Client: My target is a galectin from Strongyloidea, possibly a single domain of it: MKLSRLSLRFNINLLKKNGDIALHLNPRFNEKGKGFICGKGKPGCVIRNSLVNGEWGNEEREGKNPFEKGVGFDLEIKNEEYAFQIFVNGERFASYAHRIDPREVGGLQIQGDIELTGIQLVGN

The starting minibinder is: LLTIRLNLFPLEEPKPRPRRRRTKVVYRFPDPLDYEVKVRAANGGSQIITVDLDNKVIRIEEEEEEQ

Co-folded model of the target and the binder:
Amino acid sequence: MKLSRLSLRFNINLLKKNGDIALHLNPRFNEKGKGFICGKGKPGCVIRNSLVNGEWGNEEREGKNPFEKGVGFDLEIKNEEYAFQIFVNGERFASYAHRIDPREVGGLQIQGDIELTGIQLVGN
Amino acid sequence: LLTIRLNLFPLEEPKPRPRRRRTKVVYRFPDPLDYEVKVRAANGGSQIITVDLDNKVIRIEEEEEEQ
């Protein structure tokens, strides 16, 4: 499934040096007068996927969208042995099983209509 | 393996875009395991923030004017 550019406000990417994406985190919101892009009964969703050797994999969409437009948030991504563990405002949002060797993640990219007001890196 | 913590503020609407040039801002972190850097885009508009996690360098580029 292709991601619509018009539905994006921001995305967060964990990158390999070759440009592959270990984790693409892309919040989506239902729009007034449109069908349910995230399923009936959900105001939105958060798409998770990976770009491996130039090809997108299967999207993961489970869970409630914890993000709100115009509302600041804290995001924590723990790069663990078998999965990324994702927390929003201190609460667990999702686990994302690795599709790319987690030791090859060397970059972080934030794109869109969003400000970065703080960053903290904690190592083992 | 790293834990990454971000404080983020999503804008409700894009800012008007007369800007024609990318602004590159480079930060270097100290080398302790736990440190915090405060970063804010000048106008809060669309931007590309790239962090080199190995070298602990942050680069901030603003979206170019569309052709």
């Amino acid at each position: 499934m292709k991601l619509s550019r018009l539905s994006l406000r921001f995305n967060i990417n964990l990158l390999k040096k070759n440009g592959d994406i270990a984790l693409h985190l892309n919040p989506r919101f239902n729009e007034k007068g449109k069908g349910f892009i995230c399923g009936k009964g959900k105001p939105g969703c958060v798409i998770r996927n990976s770009l491996v050797n130039g090809e997108w994999g299967n999207e993961e969409r489970e869970g409630k969208n914890p993000f709100e437009k115009g509302v600041g948030f804290d995001l924590e991504i723990k790069n663990e042995e078998y999965a990324f563990q994702i927390f929003v405002n201190g609460e667990r949002f999702a686990s994302y099983a690795h599709r790319i060797d987690p030791r090859e993640v060397g970059g972080l990219q934030i794109q869109g209509d969003i400000e970065l007001t703080g960053i903290q890196l904690v190592g083992n | 393996l790293l834990t990454i913590r971000l404080n983020l503020f999503p804008l409700e609407e894009p800012k008007p875009r007369p800007r024609r040039r990318r602004t590159k801002v480079v930060y270097r972190f100290p080398d302790p395991l736990d440190y915090e850097v405060k970063v804010r885009a000048a106008n809060g508009g669309s931007q590309i923030i790239t962090v080199d996690l190995d070298n602990k360098v942050i680069r901030i580029e603003e979206e170019e004017e569309e052709q």

Consultant: The structures and effects I describe all come from a prediction model, with no binding measured.

Client: Does predicted binding rise after the binder changes L8I and R40E? L8 packs against target F73, L75, I110, I114 and L116, and R40 forms a salt bridge with target E115.

Consultant: No, it falls. I8 no longer reaches L75 or I110, and E40 loses the bridge, having the same charge as E115. Either could be responsible.

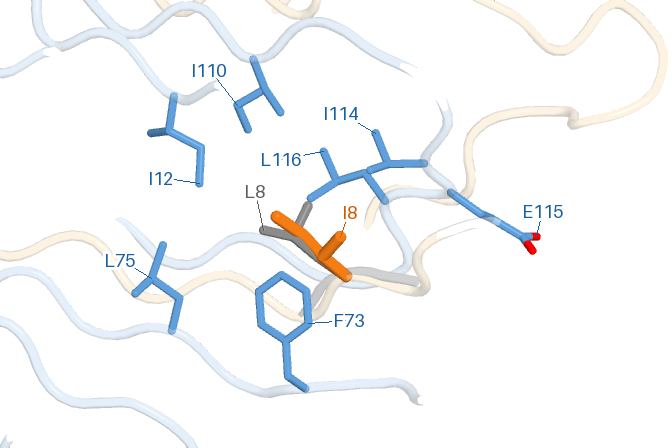
L8I near target F73, L75 and I110, with the old side chain gray, the new one orange and target residues blue. These views use one predicted model apiece and draw its polar contacts as dashes; the discussion ignores those that don't recur across predictions.

Client: What's the modelled effect of F9R, S46P and I49V? F9 lies against target G70 to G72, S46 hydrogen-bonds to D113, and I49 packs on L116.

Consultant: Neutral. R9 trades its packing for a salt bridge with target E115, P46 loses the hydrogen bond, and V49 touches I110 as well as L116. Gains and losses may cancel.

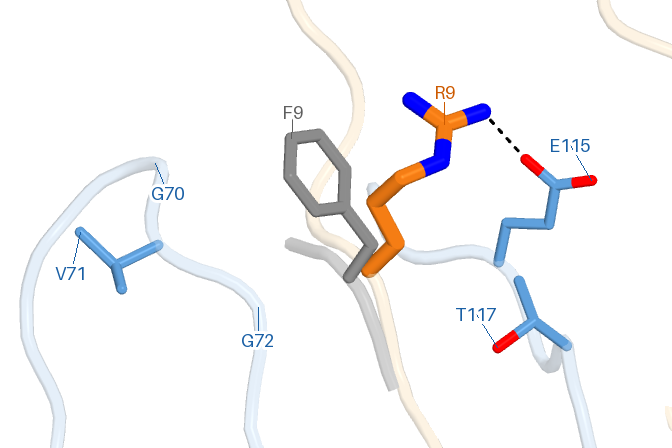
F9R beside target G70, V71, G72 and E115.

Client: Is a variant with L1N, L6W and E13Q expected to keep, gain or lose binding? L1 touches target N79, E80, P102 and R103; L6 sits among L75, L108, L116 and I119; E13 has no steady partner.

Consultant: Likely to lose it. N1 only grazes the target and Q13 stays free. W6 reaches more hydrophobic residues, but its bulk may crowd the site, since binder L8 loses target I110. The lost packing at position 1 could matter as much.

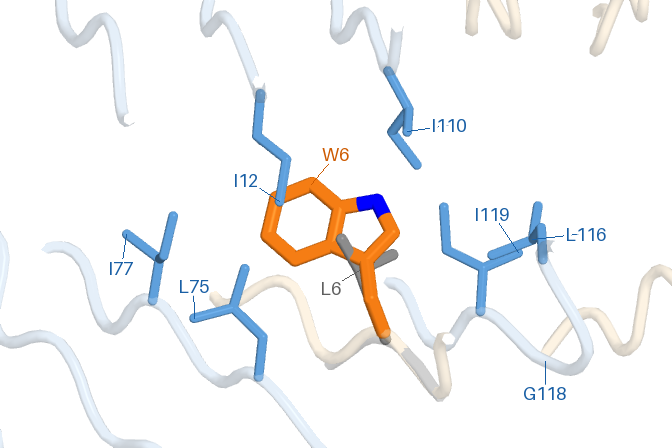
L6W among target I12, L75, I77, I110 and L116.

Client: Do L1Q, I4S and R5S raise predicted binding? L1 has those same contacts, I4 packs on target L121, and R5 forms a salt bridge with E76.

Consultant: No, it falls sharply, and the binder can't be placed with confidence. Stripping two hydrophobic side chains and a charge from the start of its first strand probably removes too much anchoring.

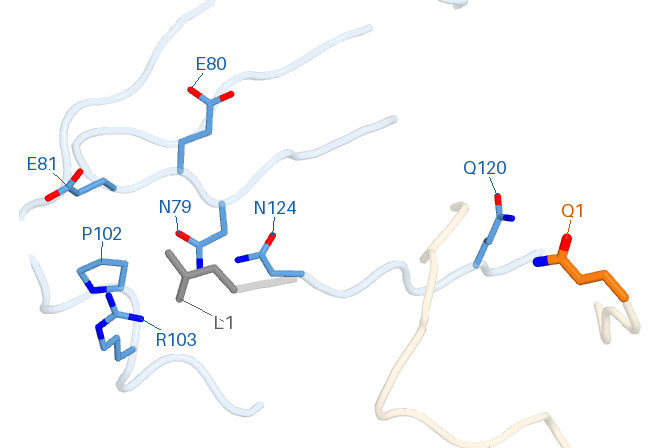
L1Q overlaid on the earlier pose, near target N79, E80, P102 and R103.

Client: What's the computed effect of E13F, V39A and T50S? E13 is free, V39 rests on target L116, and T50 brushes L108 and Q109.

Consultant: Neutral. F13 finds no partner, S50 remains marginal, and A39 swaps packing for a backbone hydrogen bond with L116. These side chains seem to contribute little here.

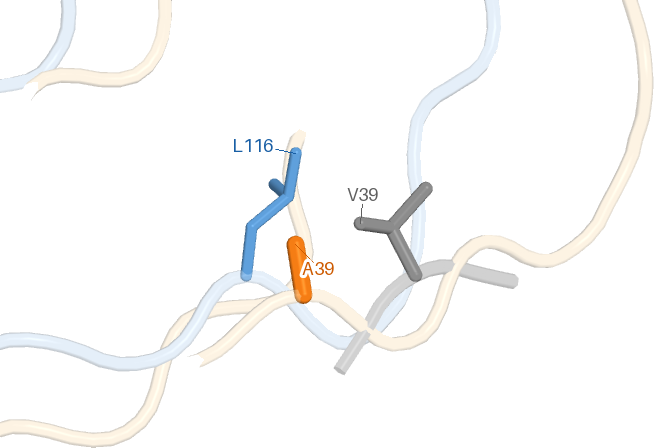
V39A beside target L116.

Client: Should I expect R5Y, L8V and R40K to keep, gain or lose binding? R5 and R40 pair with target E76 and E115, and L8 occupies the hydrophobic site by F73.

Consultant: Expect a loss. K40 keeps its salt bridge, but Y5 cannot form one, and V8 lets go of target L75, I110 and L116. As with isoleucine, a side chain branched near the backbone may lack leucine's reach, though neither change comes alone.

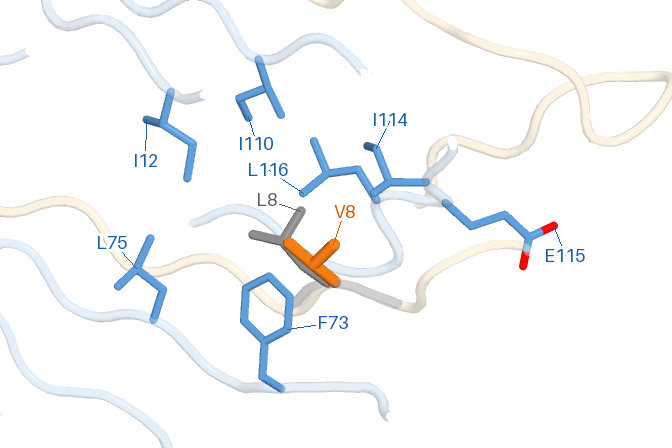
L8V among target F73, L75, I110, I114 and L116.

Client: Does modelled binding rise with L6Q, P14H and D52N? L6 is in its hydrophobic cluster, while P14 and D52 just skim target D113 and G106.

Consultant: No, it falls, with no reliable pose. I suspect Q6, because burying a polar amide among hydrocarbon side chains is costly.

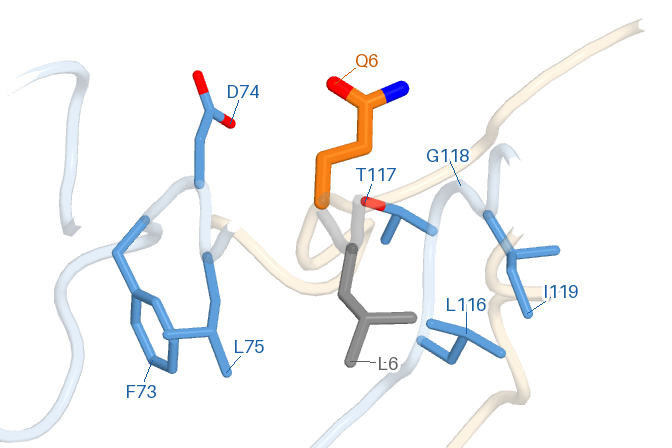
L6Q overlaid on the earlier pose, near target L75, L116 and I119.

Client: What do I4E, N7Q and L8M do to predicted binding? I4 touches target L121, N7 hydrogen-bonds to D74, and L8 packs by F73.

Consultant: The effect is strongly negative, and the model settles on no arrangement. A charge at hydrophobic position 4 is a plausible cause, but the three changes can't be separated.

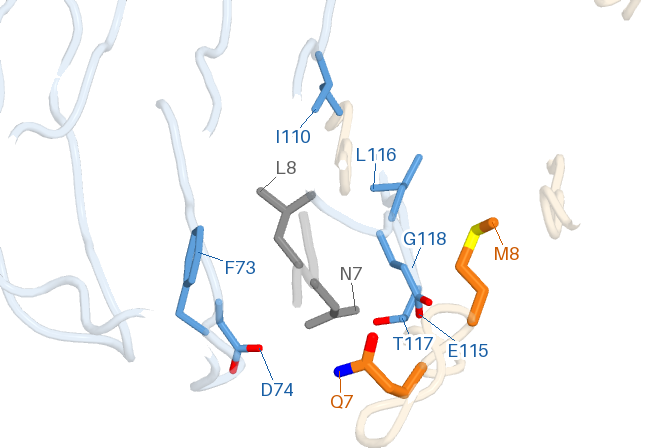
L8M and N7Q overlaid on the earlier pose, near target F73, D74 and I110.

Client: Is the variant with T50N and L53F expected to keep, gain or lose binding? T50 hardly meets target Q109, and L53 packs on G106, G107 and L121.

Consultant: Likely to gain, making it the best design so far, and both changes carry forward. N50 hydrogen-bonds to Q109, while the broader F53 ring adds target V105 and L108. Either may help. Binder R40 loses its bridge to target E115, so that pairing looks dispensable.

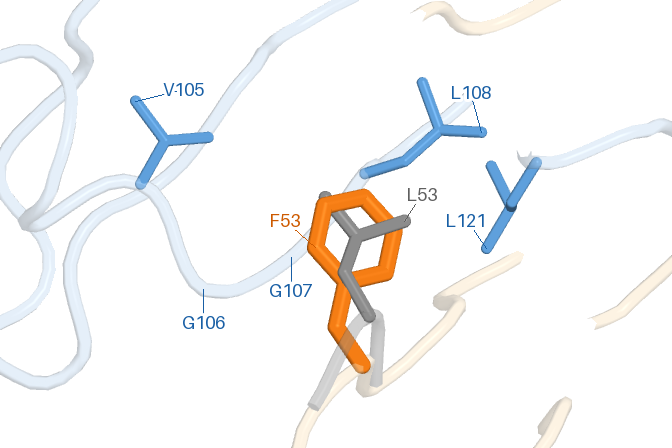
L53F against target V105, G106, G107, L108 and L121.

Client: Does predicted binding rise further with I49R, D52N and E63K? I49 packs on target I110 and L116 and pairs backbones with I110, D52 grazes G106, and E63 is free.

Consultant: No, it drops steeply. The pose shifts, none of the three holds a steady contact, and binder V25 and Y27 now pair with target I110 and L108. Arginine's charge probably cannot be buried there, displacing its strand.

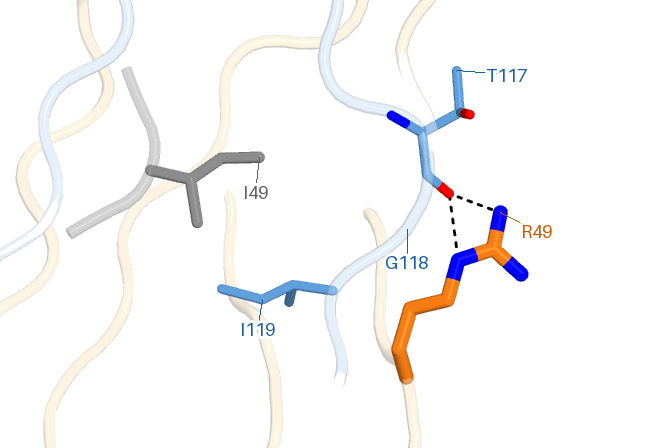
I49R with the old binder overlaid on the new pose, near target T117, G118 and I119.

Client: What's the modelled effect of N7K, P10V and R17E? N7 hydrogen-bonds to target D74, P10 packs on F10, V71 and F73, and R17 has no lasting contact.

Consultant: Positive, so this becomes the best design so far, with all three kept. K7 forms a salt bridge with D74, and E17 stays free. V10 adds packing on target L8, E68 and K69, plus a backbone hydrogen bond with V71. Valine has the backbone NH that proline lacks, which plausibly extends the strand pairing, though the credit can't be divided.

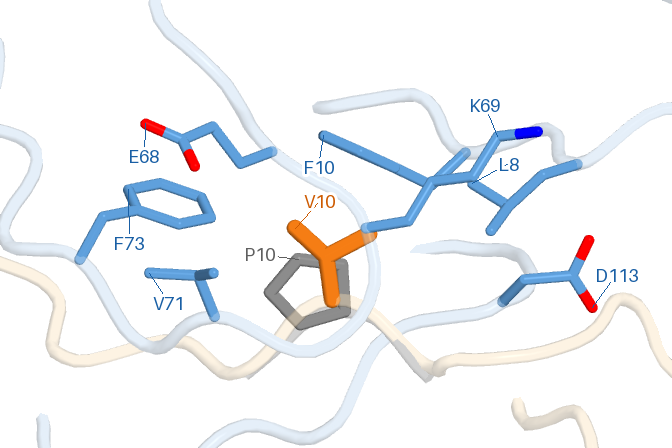
P10V among target L8, F10, E68, K69, V71 and F73.

Client: Would F9N and Q47N be predicted to keep, gain or lose binding? F9 covers target G70 to G72, and Q47 makes a backbone hydrogen bond with G112.

Consultant: Likely to keep it, so the best design so far stands. N9 packs less but hydrogen-bonds to target E115, while N47 loses its backbone bond. Position 9 apparently needs no aromatic ring.

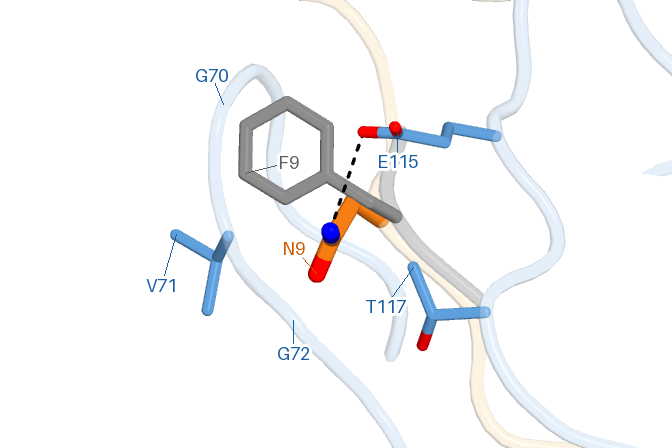
F9N beside target G70, V71, G72 and E115.

Client: Does computed binding rise after L1N, V10Y and F53H? L1 touches target N79, E80, P102 and R103, V10 sits by F10 and F73, and F53 spans V105 to L108 and L121.

Consultant: No, it falls a long way. Y10 reaches target F29 and F67 but loses F73. N1 packs only on N79, and H53 barely brushes V105. Losing hydrophobic packing at two positions probably outweighs anything tyrosine adds, and its bulk may itself hurt.

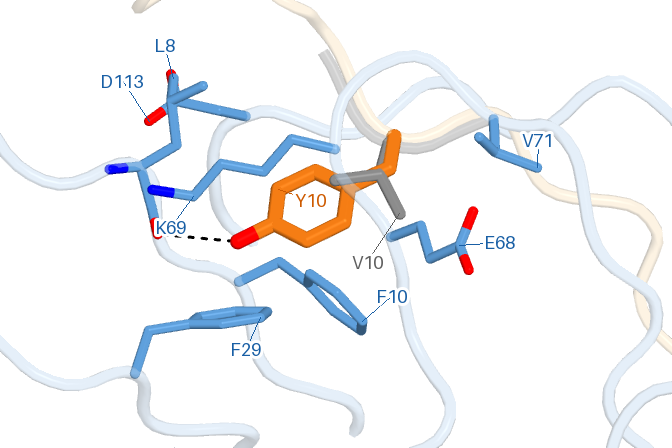
V10Y among target L8, F10, F29, E68 and K69.

Client: What's the predicted effect of F9R, Y35R and I49V? F9 lies over target G70 to G72, Y35 bonds to the backbone of L121, and I49 packs on I110 and L116.

Consultant: Positive, and all three enter the best design so far. R9 forms a salt bridge with target E115, V49 retains its contacts, and R35 loses the backbone bond. F9R and I49V were neutral earlier alongside S46P, so the difference could lie in keeping S46, adding R35 or the intervening changes. The contacts don't settle it.

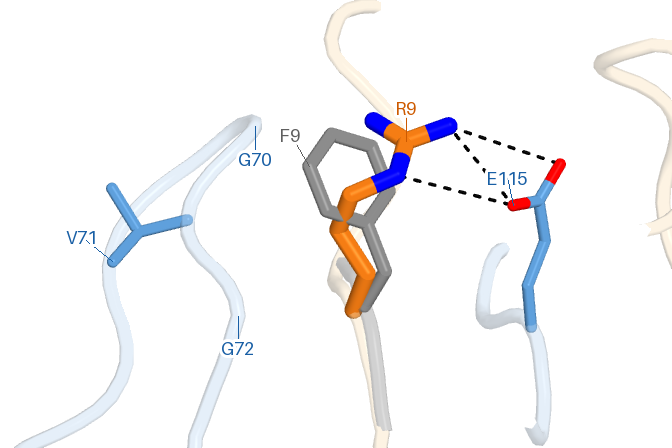
F9R beside target G70, V71, G72 and E115.

Client: Are K38R and V39P expected to keep, gain or lose binding? K38 skims target T117 and G118, while V39 packs on L116 and T117 and bonds to T117's backbone.

Consultant: Likely to keep it. R38 stays peripheral, and P39 holds the packing without the backbone bond. As with alanine, this loop position seems tolerant.

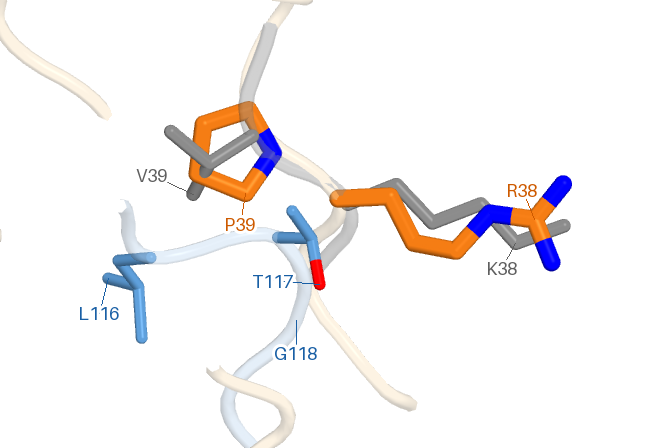
V39P and K38R near target L116, T117 and G118.

Client: Does modelled binding rise with P30L and I48T? P30 makes no steady contact, and I48 only grazes target I110 and Q111.

Consultant: No, it falls. Neither new residue engages the target any differently, so their contacts don't explain it. An effect on the binder's own fold is possible.

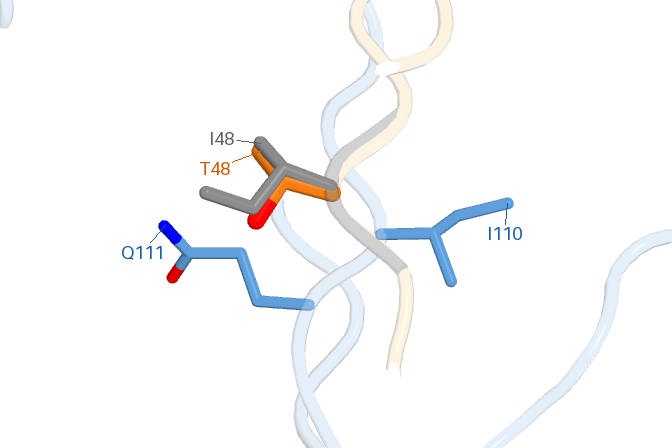
I48T beside target I110 and Q111.

Client: What's the computed effect of R5K and E36S? R5 forms a salt bridge with target E76 and packs on V122, and E36 rests on G118.

Consultant: Negative. Both new residues touch target Q120, but K5 loses the bridge and V122 despite keeping its charge. Arginine's longer, forked side chain may suit E76 better, although E36S could contribute.

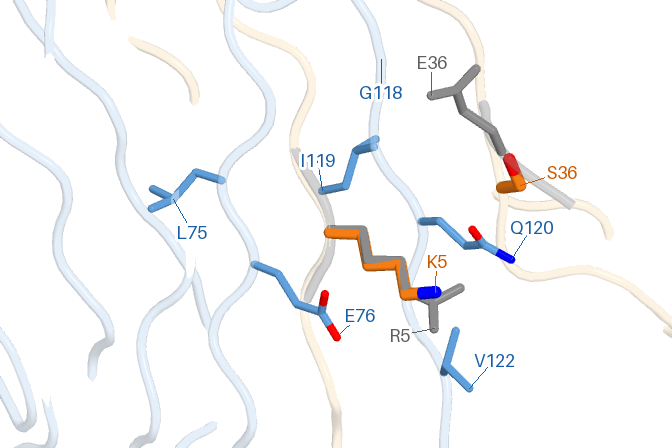
R5K and E36S near target E76, G118, Q120 and V122.

Client: Which design is best overall?

Consultant: The one carrying N7K, F9R, P10V, R17E, Y35R, I49V, T50N and L53F. It is predicted to bind far better than the start, with a confidently modelled interface: LLTIRLKLRVLEEPKPEPRRRRTKVVYRFPDPLDREVKVRAANGGSQIVNVDFDNKVIRIEEEEEEQ

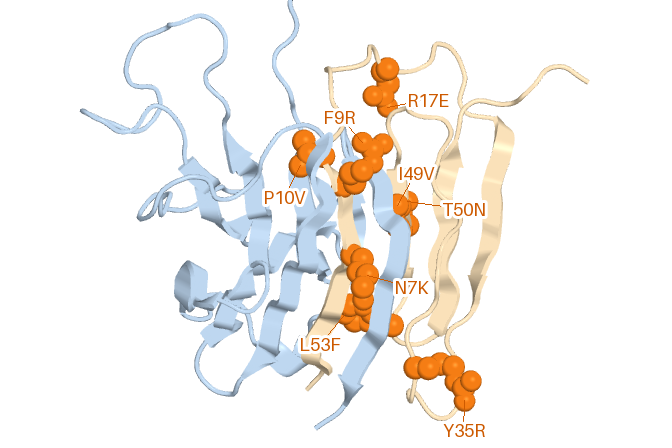
The final complex, with the target pale blue, the binder pale orange and side chains that differ from the start as orange spheres.

Client: What does this target want from a binder?

Consultant: The predictions favor a first strand that pairs backbones with the target on both sides, along G70 to N79 and D113 to V122. It carries leucine at binder positions 1, 6 and 8, isoleucine at 4 and valine at 10, all packing against the target. Between them, R5 and R9 meet target E76 and E115, while K7 forms a less consistent bridge with D74.

A second stretch pairs with target G106 to G112. There the predictions favor valine or isoleucine at binder 49, valine at 51, asparagine at 50 for target Q109, and phenylalanine at 53. Binder positions 13, 38 and 39 look tolerant.

They disfavor polar or charged residues at 1, 4, 6, 49 and 53, large rings at 6 and 10, and replacing R5 or L8. Since every variant combines changes, each of these preferences is an inference.